Student: This site on the Pseudomonas TnsD family Tn7-like transposition protein mixes many arginines and lysines with a few acidic and nonpolar side chains. How does a 91-residue minibinder meet such a varied surface?

The target is: MKCHEKPGYQLLYRHDREWLADYVSAHPFIRLRPELVDWDARDLALAQDLLVARDQILSTQSKPQKITRAALCRKIAHSYDFLRRPHKFPMSILLMKDMLESEHDYQIRKIYWAVRHYLPPEKSAVSVVYRLAGIRVPHVTMNEVLHILSTA

The starting binder is: SEDEDYIDYEGAKDEPMSKEMLEKVVKAVEEGDAEKLKELVEEFDEIIEEKGLFGKENINQLFLLIDVLEALEESEDDLDDVLDELIEENK

Predicted starting complex, target first:
Amino acid sequence: MKCHEKPGYQLLYRHDREWLADYVSAHPFIRLRPELVDWDARDLALAQDLLVARDQILSTQSKPQKITRAALCRKIAHSYDFLRRPHKFPMSILLMKDMLESEHDYQIRKIYWAVRHYLPPEKSAVSVVYRLAGIRVPHVTMNEVLHILSTA
Amino acid sequence: SEDEDYIDYEGAKDEPMSKEMLEKVVKAVEEGDAEKLKELVEEFDEIIEEKGLFGKENINQLFLLIDVLEALEESEDDLDDVLDELIEENK
């Protein structure tokens, strides 16, 4: 197995596992440090931190930021382990996958923010709402925008 | 575990992204060169690991750089905002 050769955010990290496996099998006591890192506990802590990070992003009063992997990880103190060794964090991977926003859902949040912030008339043109929300390529339909205007 | 990649975040150091690297990032974004930006992400991640720069500021900069790359690749509305945040953090 080799060290990683992938781009930074998709780092794959490998050691010569065949040698290590043979050595460990021949020397049962070599696992002198099996208890130094409790990865199940780290996974649980990361999952809890992800929930807090999501709530922080969603609770901001300023212009919404998209919920991306990097945005979540920037709010977590030890997220570099997650970047480098995602396989050690199976609970957090599944949780994060459910948290990530599509462009559509992100734009919905931007429209709600813009409507609350600028208070456009209910009869506003959809194009005005897109502009207020900073939307250049719409993933939210005209009907969805009109609904938000009527209910906001 | 037996994880040889354990990272000690306590006492970890930070070092600002070099002006040269930041200039390359800005140029790659201006040119729409996502492949060059991927190389810069990988280069910065490698610098962090080799120099042990696991302080919160360096890790934050790495994730900001990854956000810039993803925004460029997806032509997201927020590209300029994320790039400006990265520039501001390196002052």

Tutor: Each round mutates the baseline, the best binder so far, and is judged against it. All structures and changes in binding here come from computation, not measurement.

Student: What does D45E+F63P do, in helices 2 and 3?

Tutor: Predicted binding is greatly reduced, with no reliable pose. Binder Asp45 normally engages target Tyr80 and Arg84, while Phe63 nestles among target Ala70, Cys73, Arg74, Ser79 and Leu83. Proline removes that aromatic ring and may distort the helix, though either mutation could be responsible.

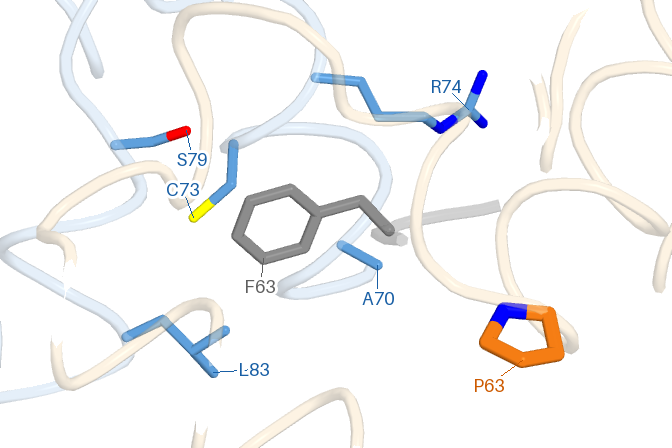
F63P is overlaid on the earlier pose, with the old side chain gray, the new one orange, and target Ala70, Cys73, Arg74, Ser79 and Leu83 blue. Throughout, dashed lines are the polar contacts of just the one model drawn; the text counts only contacts that most of the models share.

Student: And F63W alone?

Tutor: It sharply reduces predicted binding, and the binder cannot be placed with confidence. Tryptophan is still aromatic, but may be too bulky for the space phenylalanine fills.

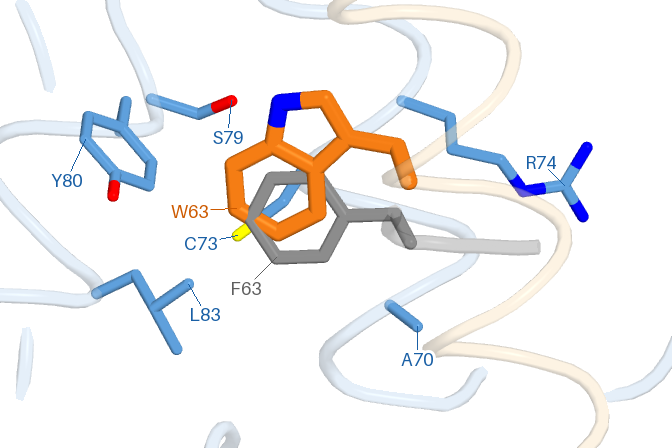
F63W is overlaid on the earlier pose beside target Ala70, Cys73, Arg74 and Leu83.

Student: What about the loop mutations S1I+D77E?

Tutor: Predicted binding is reduced, and the pose is uncertain. Binder Ser1 only grazes the target, whereas Asp77 pairs with target Lys110 and hydrogen-bonds to the backbone of target Arg136. A longer acid might fit poorly there, but its effect is not isolated.

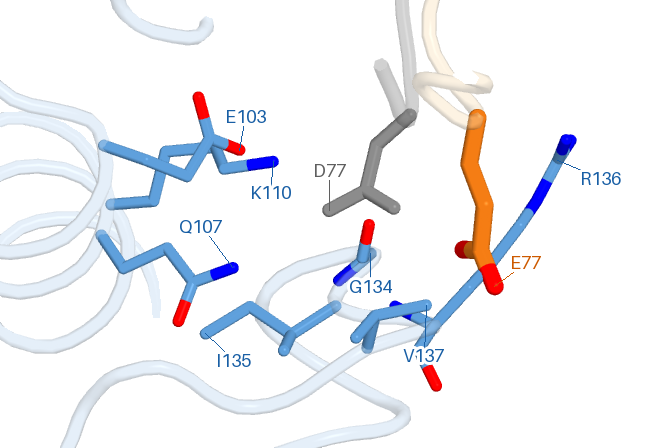
D77E is overlaid on the earlier pose near target Glu103, Lys110 and Arg136.

Student: How does L64N+E74Y fare in helix 3?

Tutor: Predicted binding is much reduced, without a dependable pose. Binder Leu64 rests against target Arg74, and binder Glu74 just brushes target Lys66. Asparagine may sacrifice both packing and helix stability, although the tyrosine could also contribute.

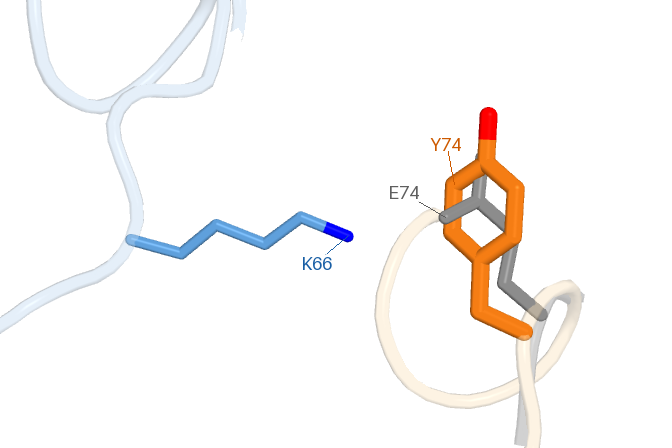
E74Y is shown with target Lys66.

Student: What happens with E76R, a charge reversal in the loop after helix 3?

Tutor: Predicted binding is greatly improved, making this the baseline. Binder Glu76 forms a salt bridge with target Lys66 but lies near target Glu103. Arg76 instead leans on that lysine despite their like charges. The pose shifts: binder Asp77 gains a backbone hydrogen bond to target Glu103 and packing against target Lys110, while binder Asp67 loses its bridge to target Arg74. Relieving repulsion between acids may let the loop settle better.

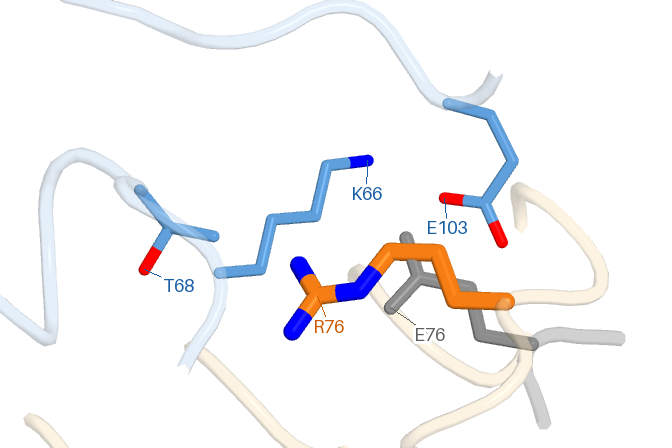
E76R is shown with target Lys66, Thr68 and Glu103.

Student: And Y9H+E70F+R76A+E85A?

Tutor: Predicted binding is strongly reduced. In a shifted pose, binder His9 still touches target Tyr80 but lacks tyrosine's hydrogen bonds to target Asp81. Phe70 and Ala85 give up salt bridges to target Arg69 and Arg74, and Ala76 has no steady contact. New packing by Phe70 apparently cannot compensate.

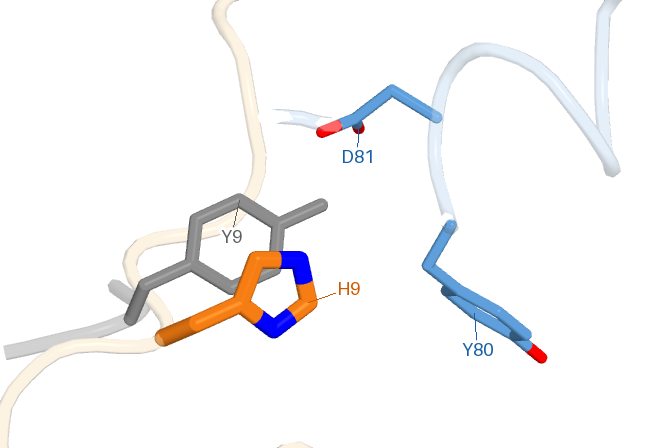
Y9H appears beside target Tyr80 and Asp81, with the old binder overlaid on the new pose.

Student: What does S1K do at the N-terminus?

Tutor: It leaves predicted binding essentially unchanged, so the baseline stays. Neither serine nor lysine holds a steady contact there, which probably explains the indifference.

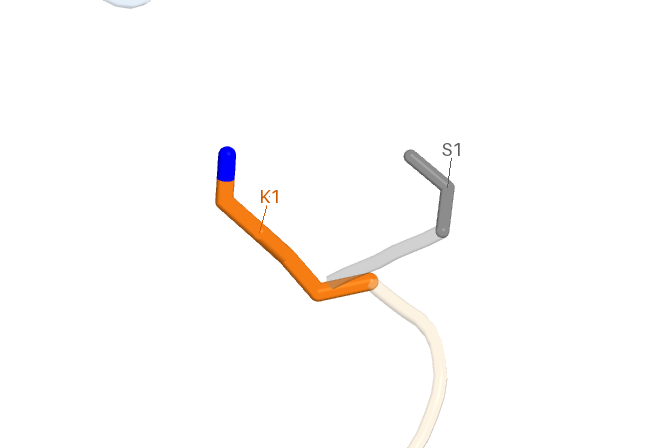
S1K appears with the old binder overlaid on the new pose and no target residue close enough to draw.

Student: How about D3E+L62I+E70K+D81E?

Tutor: Predicted binding is greatly reduced, and no trustworthy pose emerges. Lys70 puts a positive charge where the binder pairs with target Arg69. Branched Ile62 might also disturb packing against target Tyr80 and Leu83, and Glu81 the bridge to target Lys63. The causes cannot be separated.

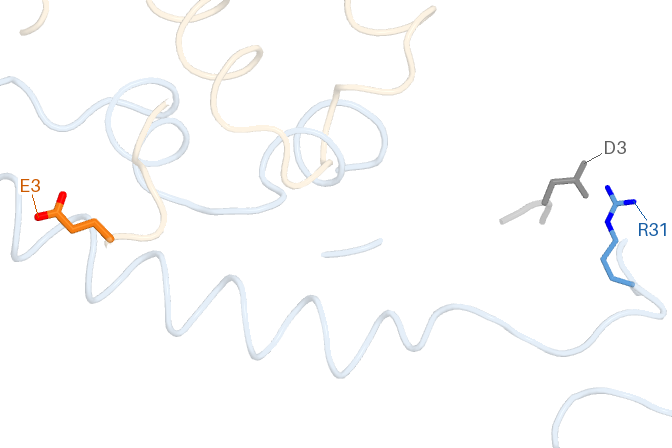
D3E is overlaid on the earlier pose near target Arg31.

Student: And I7V+Y9I+D67N+R76Y?

Tutor: This set sharply reduces predicted binding and leaves the pose unresolved. In the baseline, binder Ile7 and Tyr9 lie against target Tyr80, Asp67 hydrogen-bonds to target Thr68, and Arg76 meets target Lys66. Disturbing several patches together may be too costly.

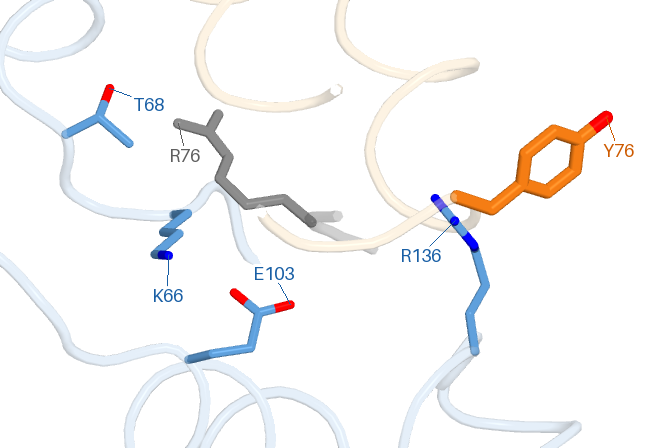
R76Y is overlaid on the earlier pose near target Lys66, Thr68, Glu103 and Arg136.

Student: What comes of D3E+D77S, both in loops?

Tutor: Predicted binding is improved, and both mutations join the baseline. Binder Ser77 gives up aspartate's salt bridge to target Lys110, but hydrogen-bonds to both that lysine and target Glu103. A small, neutral hydroxyl plausibly suits a spot between opposite charges. Binder Glu3 has no steady contact, so serine is the likelier cause, though it is not tested alone.

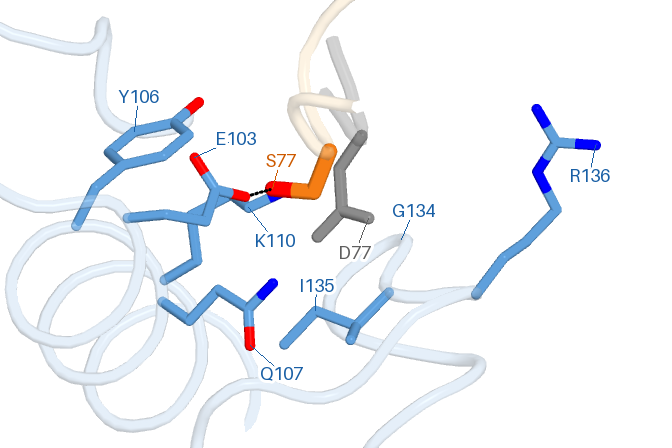
D77S is shown with target Glu103, Gln107, Lys110 and Arg136.

Student: What about E70P?

Tutor: Predicted binding is heavily reduced, with no credible placement. Proline removes the salt bridge to target Arg69 and, lacking a backbone amide hydrogen, probably disrupts helix 3 too.

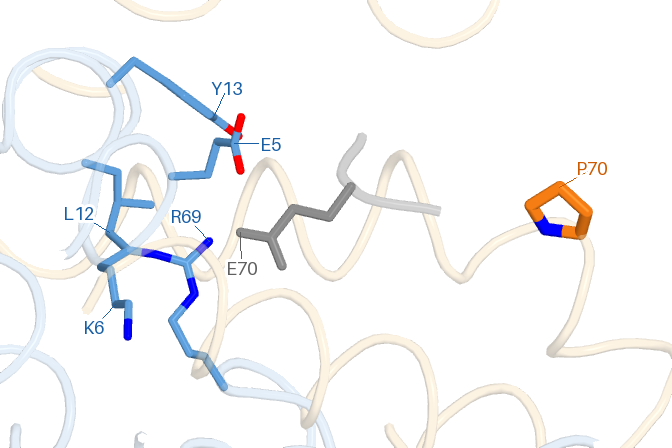
E70P is overlaid on the earlier pose near target Leu12, Tyr13 and Arg69.

Student: How does Y9G+V26I+L64Y+S75N fare?

Tutor: It improves predicted binding, so all four are carried forward. Binder Gly9 drops tyrosine's contacts with target His78, Tyr80 and Asp81, while binder Asp5 and Tyr6 gain contacts with target Arg42. Glycine may free this loop to rearrange. Tyr64 lies against target Arg74 as leucine does, offering a ring that can suit a cation. Ile26 and Asn75 make no steady contact, and some contacts elsewhere vanish, so credit stays with the group.

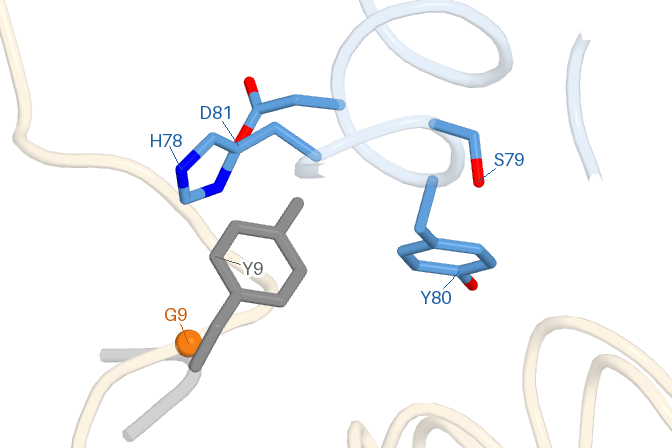
Y9G is shown with target His78, Ser79, Tyr80 and Asp81.

Student: And E3R+E4A+L62Y+R76M?

Tutor: Predicted binding is greatly reduced. Binder Arg3 loses glutamate's packing against target Val37 and Trp39, and Ala4 loses a salt bridge to target Arg85. Tyr62 touches target Leu83 instead of Tyr80, while Met76 still reaches target Lys66. A less acidic N-terminal loop may be part of the cost.

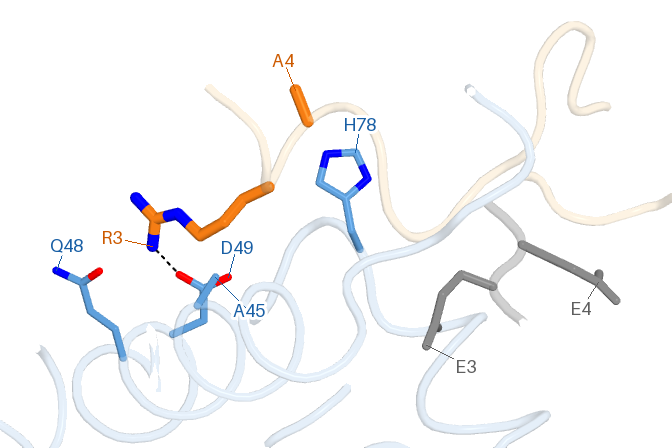
E3R+E4A appears near target Ala45, Gln48, Asp49 and His78, with the old binder overlaid on the new pose.

Student: What does E4L+Y6N+E70D+R76A give?

Tutor: A large reduction in predicted binding. Binder Asp70 keeps the bridge to target Arg69, but Leu4 cannot pair with target Arg85, and Asn6 loses tyrosine's packing against target Arg42, His78 and Asp81. Ala76 hardly reaches the target. Binder Asp5 and Ile7 also lose contacts, suggesting that the N-terminal loop loosens.

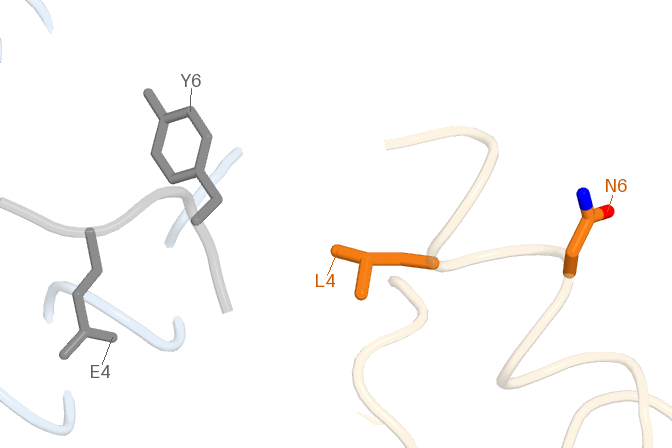
E4L+Y6N appears with the old binder overlaid on the new pose and no target residue within drawing range.

Student: How about Y6E+I48Y+E70W+D78W?

Tutor: Predicted binding is strongly reduced. Binder Glu6 and Tyr48 have no steady contacts, and Trp70 forfeits the bridge to target Arg69. Both tryptophans find new packing, but the pose shifts and binder Glu4 and Asp5 lose their salt bridges. Added bulk seems a poor substitute for those pairings.

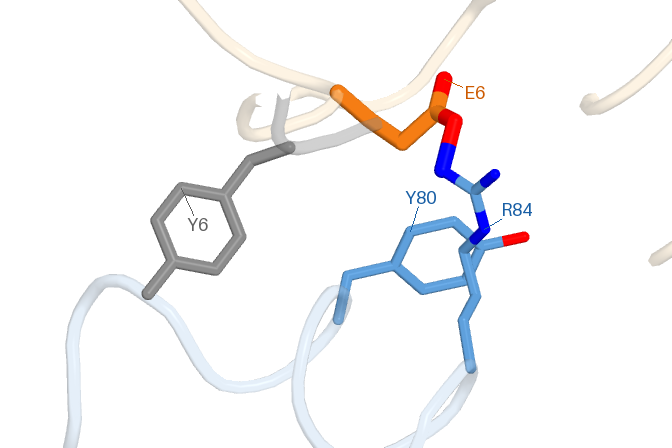
Y6E appears near target Tyr80 and Arg84, with the old binder overlaid on the new pose.

Student: And I48T+D67K+E70F+S77P?

Tutor: Here predicted binding is greatly reduced, with no reliable pose. Binder Asp67 and Glu70 normally pair with target Arg74 and Arg69, which lysine and phenylalanine cannot do by charge. Pro77 also removes serine's hydroxyl and constrains the loop. Any of these could matter, while binder Ile48 only skims target Tyr80.

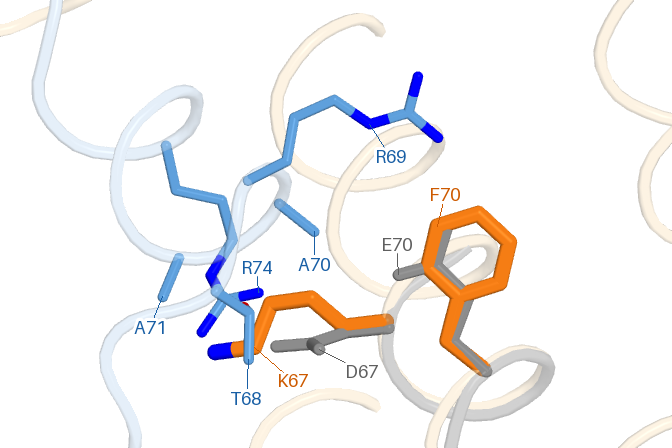
D67K+E70F is overlaid on the earlier pose near target Thr68, Arg69, Ala70 and Arg74.

Student: Which design is best overall?

Tutor: The one carrying E76R, D3E+D77S and Y9G+V26I+L64Y+S75N. Its predicted binding is greatly improved over the start, and its interface is modelled with confidence.

Its sequence is: SEEEDYIDGEGAKDEPMSKEMLEKVIKAVEEGDAEKLKELVEEFDEIIEEKGLFGKENINQLFYLIDVLEALEENRSDLDDVLDELIEENK

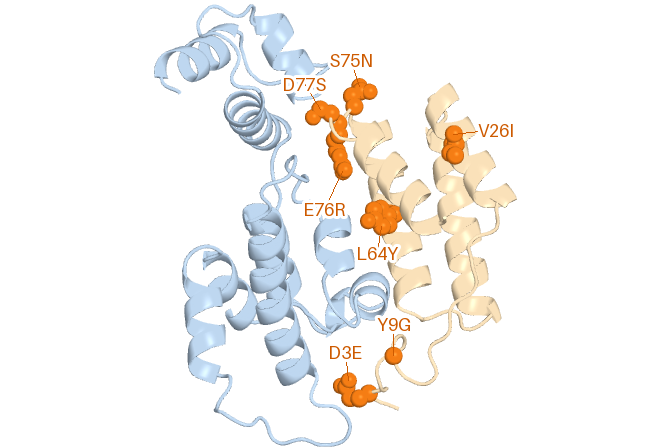
The final complex shows the target in pale blue and the binder in pale orange, with side chains that differ from the start as orange spheres.

Student: So what does this target want from a binder?

Tutor: The predictions favor a closely fitted nonpolar center surrounded by well-placed acids. Binder Phe63 fills the patch around target Cys73 and Leu83, binder Ile7, Phe54, Ile59 and Leu62 gather around target Tyr80, and binder Tyr64 meets target Arg74. Acids at binder positions 4, 5, 67 and 70 pair with target Arg85, Arg42, Arg74 and Arg69 respectively, and those at 45 and 49 share target Arg84. Binder Tyr6 adds aromatic packing in the N-terminal loop.

Near target Glu103, the predictions favor less negative charge, with arginine at binder position 76 and, less certainly, a small hydrogen-bonding serine at 77. They argue against tryptophan at 63 and proline in helix 3. On the evidence of combined mutations, they also discourage removing or reversing the acids that face the target's arginines.